Engineer: How does this starting nanobody sit on its target, a bacterial histidine triad (HIT) protein?

Target: MEYFFNFNKIGYLKGKKPRGCILCLIRDGSEAVDRLEVYENEHLIVSLNLYPYNPGHLIIFPRRHLTDIREMDEAERCAMDKAVDRCLDILDDVYRPTGYNIGYNLGLVAGGSIEHLHLHIIPRYANEIGIAELLGGKKVLVQDPLESLALLRKAFASKGKDDQETAGSR

Nanobody: QVQLVESGGGLVQAGGSLRLSCAASFSIFEDFIVGWYRQAPGKQRELVADIFRRKITVYADSVKGRFTIARDNAKNTAYLQMNSLKPEDTAVYYCNALHPRYISLKLWGQGTQVTVSS

In silico complex, binder last:
């Protein structure tokens, strides 16, 4: 049972799984999957991970169904690099992480459950002492994925005239 | 106790200015996204402006260019500078603080009245 298989909450609750590649279905606007994209352009989609390792966990995937980083062309590689920079700038401002894990999980042994190539950006947090004092020793509360989606969409949109990547204009 | 306290509201003539303040009683204020919301009688509460930790600011279309949100993290305070005020800006203004990683740490102030007369 893979987190990515359950982007569609109805399908997850009923055990229903979409046919085909989940990331291609997201790209194509399929009703069989929930869309959690925060930014997209002609080459790629940036999406919130529904079951994040940490708050602000993003994935970036090329629109073309690729299964290996060596299959990307030069335009796709350039777009991926720029998207990583933009994601890190946004995540710094929204979440103030102390570090990041950035990478691919290629193959099932490496933890890759979906063959469609996707880059993980996983924020890491170290300084929680102040939050515990504010909570008075209470448990840390779980982040709401929909609230996180709304915050990130707001942040990506407010970066204004990012140079090239206006999703609806091309 | 953990709270947000708004100040700076009042009565002002159209075209005038007010500066609202939102003071936080807690030391990790800088980790919060701070926003100003407003609610006019009979209307739903609406976002006026948000300020994220660094530079990202968001404004409602109706106030863009007239209002400026800012924060002074050393003083655990956020400000809303409201210029060129119009009668339609009349509302109760609420400060909100939201922790982006712990969403149940969402705090509201009690509100401050802003009244803009023609």

Analyst: Numbering each chain sequentially, CDR1 touches target Arg96 and Leu134, CDR2 grips target Asp93 and Lys154, and CDR3 reaches target Glu128, Ile131 and Glu147. The structures are modeled, so every binding effect is a prediction too.

Engineer: With proline in place of binder Phe52 and tryptophan in place of Arg101, would binding stay the same?

Analyst: No, it is predicted to fall sharply, with no reliable pose. The edits remove Phe52's packing against target Val94 and Lys154, and Arg101's salt bridge to target Glu128. Either could matter.

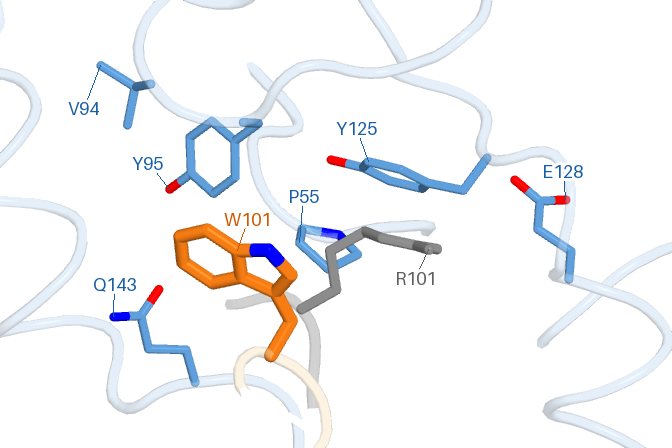
Tryptophan in place of Arg101 near target Tyr95 and Glu128, with old side chain gray, new orange and target blue. Only one of the repeated predictions is pictured each time, with dashes for its possible hydrogen bonds; only those that persist from model to model count as bonds in the text.

Engineer: Do serine in place of Arg53 and aspartate in place of Tyr102 help, or are they liabilities?

Analyst: They improve predicted binding and become the baseline. Ser53 keeps the hydrogen bonds to target Asp93 and removes a positive charge beside target Arg96, plausibly easing repulsion. Asp102 trades contacts with target Glu128, Ile131 and Val140 for a salt bridge to Lys138 and packing on Leu141. Neither edit can take sole credit.

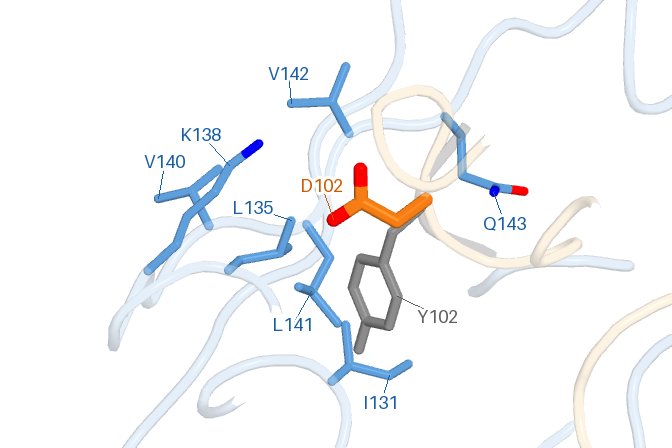
Aspartate in place of Tyr102, near target Lys138 and Leu141.

Engineer: Is binding preserved, improved or reduced with aspartate in place of Ser53 and glycine in place of Arg101?

Analyst: Greatly reduced, in the prediction, and the placement is uncertain. Glycine abandons arginine's contacts with target Pro55, Tyr125 and Glu128, while aspartate may be repelled by target Asp93.

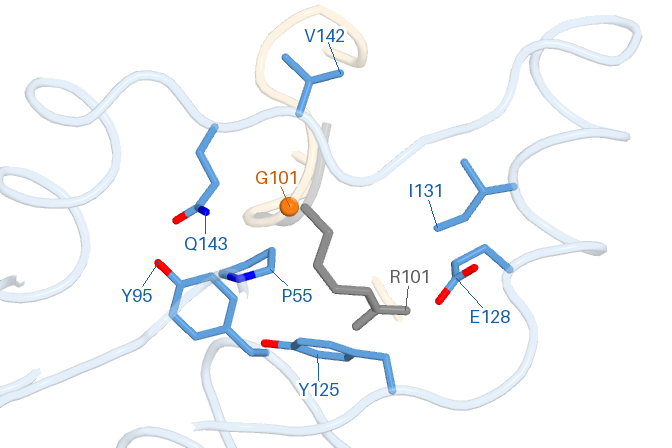
Glycine in place of Arg101, near target Tyr125 and Glu128.

Engineer: How do tyrosine in place of Phe32 and serine in place of Asp102 change affinity?

Analyst: They probably lower it a lot, by the modeling. Either ring only grazes target Leu134, but Ser102 loses target Lys138 and Leu141, and its neighbors lose some packing, suggesting a looser CDR3.

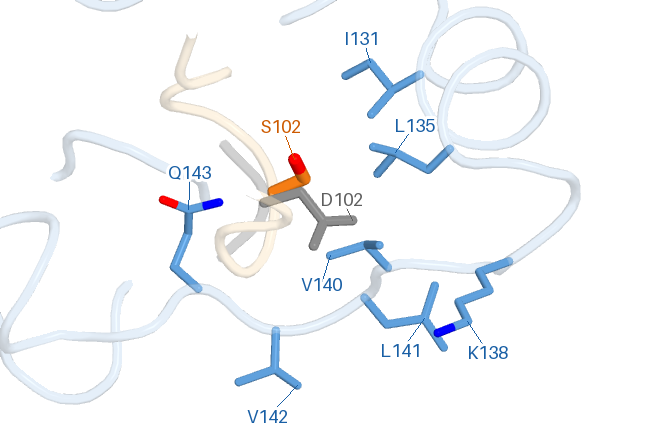
Serine in place of Asp102, near target Lys138 and Leu141.

Engineer: Would ordering isoleucine in place of Pro100, phenylalanine in place of Ile103 and methionine in place of Leu105 give me a better binder?

Analyst: No, expect a much worse one, without a dependable pose. The originals pack against target Tyr95, Val142 and Leu135, respectively. The replacements are hydrophobic too, so shape or proline's rigidity may matter.

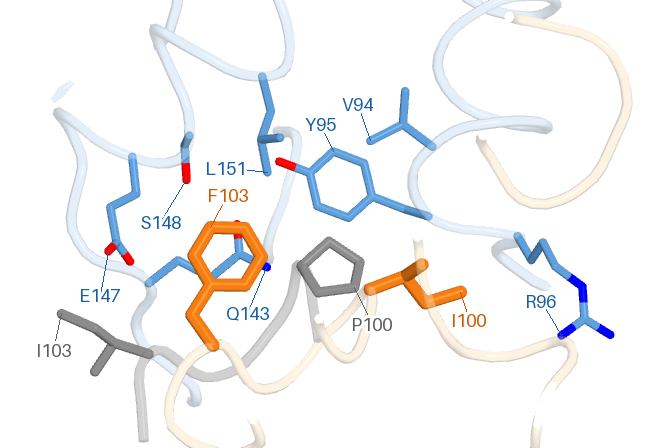
Isoleucine in place of Pro100 and phenylalanine in place of Ile103, near target Tyr95 and Glu147.

Engineer: With tyrosine in place of Glu30 and valine in place of Phe32, would binding hold steady?

Analyst: No, predicted binding decreases. Tyr30 still touches target Arg96 but cannot form glutamate's salt bridge, and Val32 loses the faint contact with target Leu134. Binder Asp102 also loses its salt bridge.

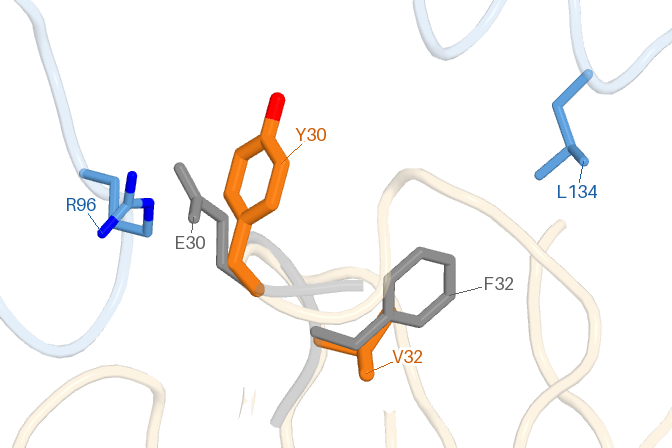
Tyrosine in place of Glu30 and valine in place of Phe32, near target Arg96 and Leu134.

Engineer: Do lysine in place of Ile56 and tryptophan in place of Ser104 help or hurt?

Analyst: They are predicted to hurt badly, and no convincing pose emerges. Ile56 packs against target Asp93 and Ala155, while Ser104 just brushes target Leu135 and Lys138. Charge at 56 or bulk at 104 could be responsible.

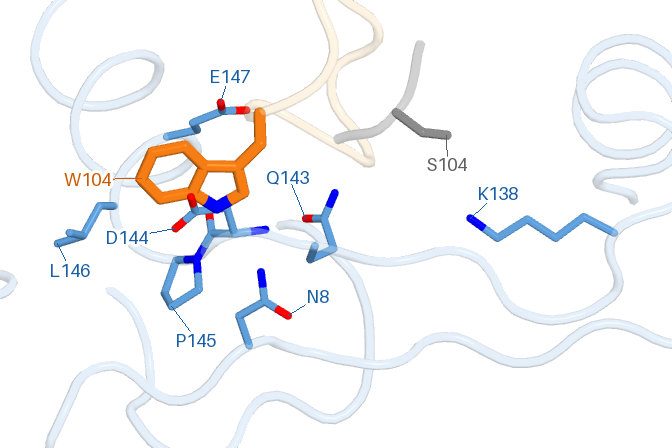
Tryptophan in place of Ser104, overlaid on the baseline pose near target Lys138 and Asp144.

Engineer: Is binding preserved with histidine in place of Ser53, leucine in place of Arg101 and lysine in place of Asp102?

Analyst: It is reduced in the model. His53 keeps the bonds to target Asp93, and Leu101 still packs on target Pro55 and Tyr125. But the salt bridges to target Glu128 and Lys138 vanish, a likely cost, and Lys102 packs only on target Val140.

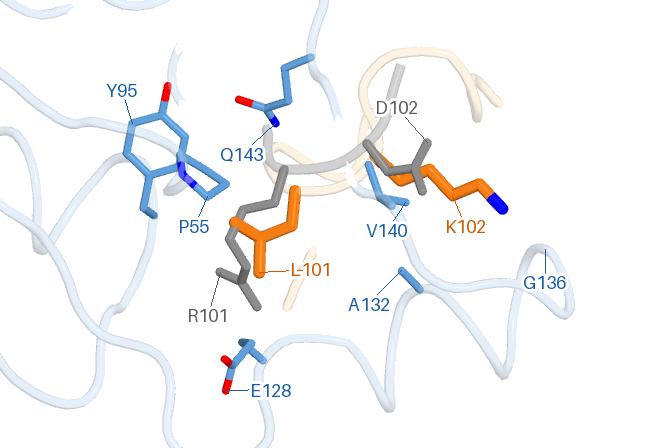
Leucine in place of Arg101 and lysine in place of Asp102, near target Pro55, Glu128 and Val140.

Engineer: What happens to affinity with lysine in place of Val58, tyrosine in place of His99 and leucine in place of Asp102?

Analyst: Predicted affinity drops steeply, leaving the pose unresolved. Val58 rests against target Lys154, where lysine could be repelled. His99 packs on target Ile131, where tyrosine needs more room, and Leu102 cannot pair with target Lys138.

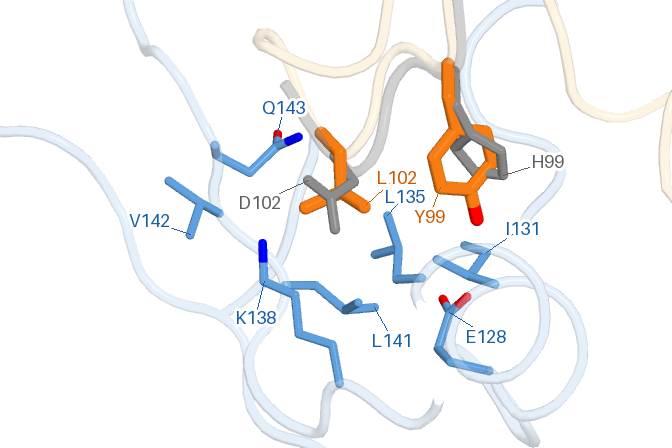
Tyrosine in place of His99 and leucine in place of Asp102, overlaid on the baseline pose near target Ile131 and Lys138.

Engineer: Would tyrosine in place of Ile33, phenylalanine in place of Asp102 and lysine in place of Ile103 make a better binder?

Analyst: No, a far worse one is predicted, with no trustworthy placement. The isoleucines pack on target Leu151 and Val142, which may suit compact nonpolar side chains. Phenylalanine also removes the charge facing target Lys138.

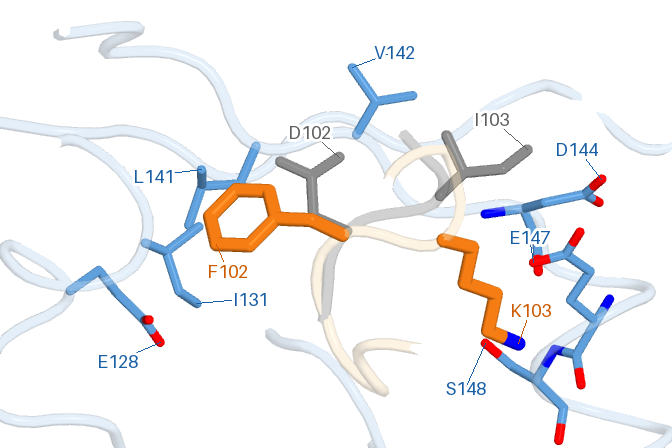
Phenylalanine in place of Asp102 and lysine in place of Ile103, overlaid on the baseline pose near target Leu141 and Val142.

Engineer: Would binding remain the same with isoleucine in place of Leu98 and proline in place of Arg101?

Analyst: No, computed binding decreases greatly. Ile98 loses touch with target Leu151. Pro101 still packs on target Pro55 and Tyr125 but loses the Glu128 salt bridge and the hydrogen bonds to Tyr95 and Gln143, suggesting packing alone is insufficient.

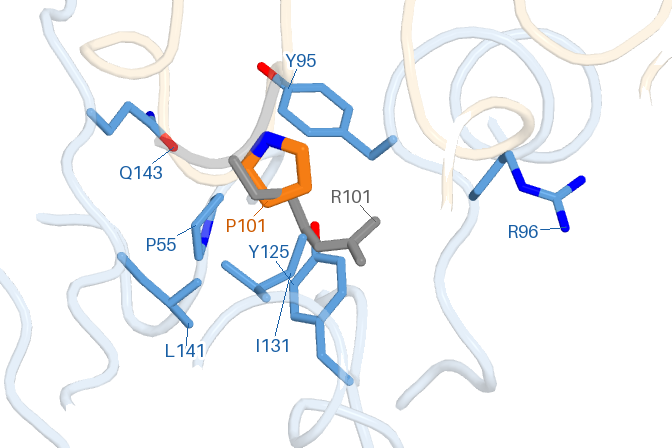
Proline in place of Arg101, near target Pro55, Tyr95 and Tyr125.

Engineer: Are tyrosine in place of Glu30 and asparagine in place of Ile56 improvements or liabilities?

Analyst: Together, a severe predicted liability, with no clear pose. Tyrosine forfeits a salt bridge to target Arg96, and polar asparagine may replace isoleucine poorly against target Ala155.

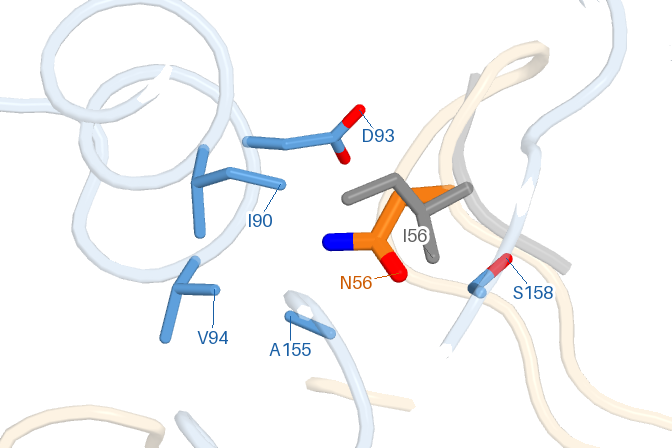
Asparagine in place of Ile56, overlaid on the baseline pose near target Asp93 and Ala155.

Engineer: Is binding preserved, improved or reduced with leucine in place of Ile33, proline in place of Asp50 and glutamate in place of Asp102?

Analyst: Strongly reduced, the model predicts. Leu33 retains target Leu151, but Pro50 loses the salt bridge to target Lys154, and Glu102 swaps target Lys138 for Ile131, Leu135 and Val142's backbone. The pose shifts, and Ser53 loses backbone bonds to target Asp93.

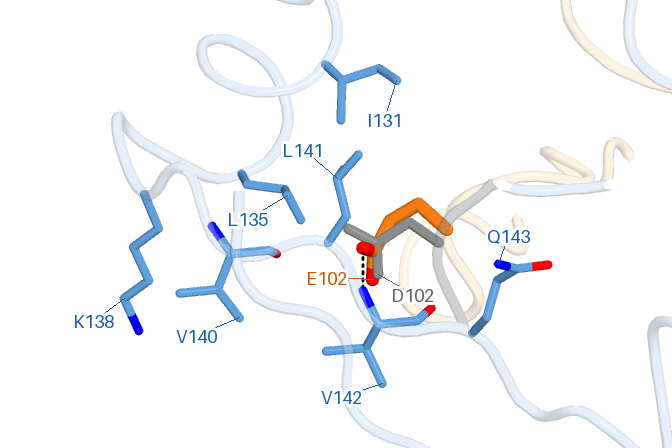
Glutamate in place of Asp102, near target Ile131, Leu135 and Val142.

Engineer: How do glutamate in place of Asp50, asparagine in place of Thr57 and threonine in place of Asp102 change affinity?

Analyst: They probably raise it, by the modeling, so this becomes the baseline. Glu50 keeps the salt bridge to target Lys154, while Asn57 loses a hydrogen bond to target Ser158. Thr102 gives up target Lys138, keeps Leu141 and hydrogen-bonds to Val142's backbone. These trades don't clearly explain the gain.

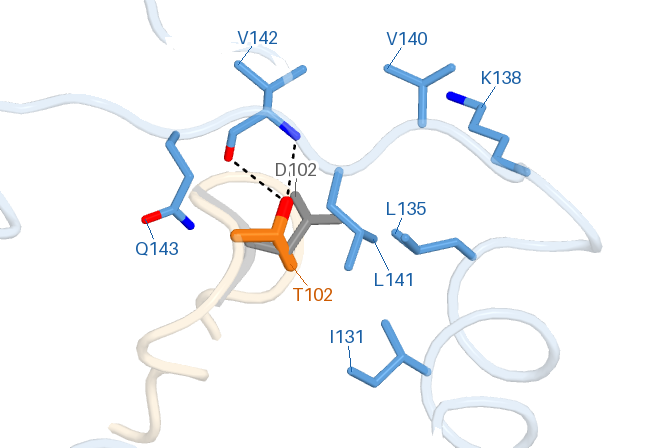
Threonine in place of Asp102, near target Leu141 and Val142.

Engineer: Would ordering asparagine in place of Asp31, phenylalanine in place of Ser53 and serine in place of Ile56 get me a better binder?

Analyst: No, expect a far worse one, lacking a credible pose. Asn31 cannot salt-bridge to target Arg96, Phe53 has no hydroxyl for the target backbone around Asp93, and Ser56 offers less packing against target Ala155 and Lys159.

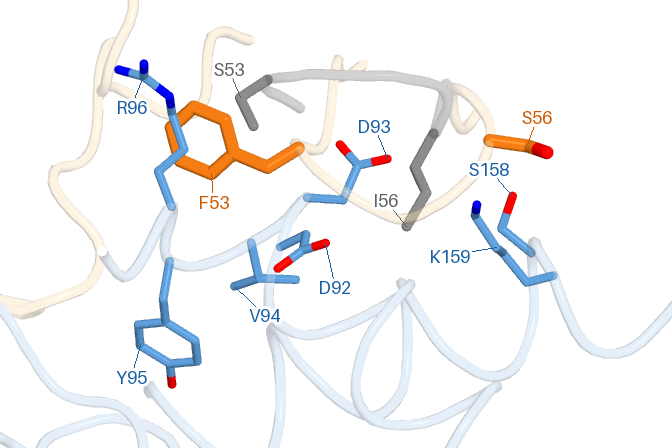
Phenylalanine in place of Ser53 and serine in place of Ile56, overlaid on the baseline pose near target Asp93 and Lys159.

Engineer: Which design is best overall?

Analyst: The one carrying Glu50, Ser53, Asn57 and Thr102. Its predicted binding is far better than the start's, with moderate confidence in the interface.

Final sequence: QVQLVESGGGLVQAGGSLRLSCAASFSIFEDFIVGWYRQAPGKQRELVAEIFSRKINVYADSVKGRFTIARDNAKNTAYLQMNSLKPEDTAVYYCNALHPRTISLKLWGQGTQVTVSS

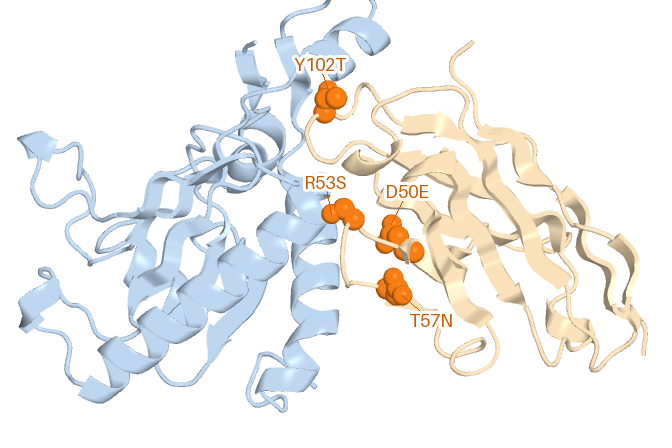
The final complex, target pale blue and binder pale orange, with changed side chains as orange spheres.

Engineer: What does this target want from a binder?

Analyst: The predictions favor binder acids at 31 and 50, facing target Arg96 and Lys154, and arginine at 101, facing target Glu128. Binder residues 53 to 56 hydrogen-bond to target Asp93, with serine favored at 53 and isoleucine at 56. Hydrophobic binder residues 28, 33, 98, 100, 103 and 105 cover target Val94, Ile131, Leu134, Val142 and Leu151. At 102, the improved designs carry threonine or aspartate against target Leu141, though serine's design fares poorly.

They argue against replacing Arg101 or Ile56, removing those acids, or putting proline at 50 or 52. Every edit comes with others, so these individual preferences remain inferences.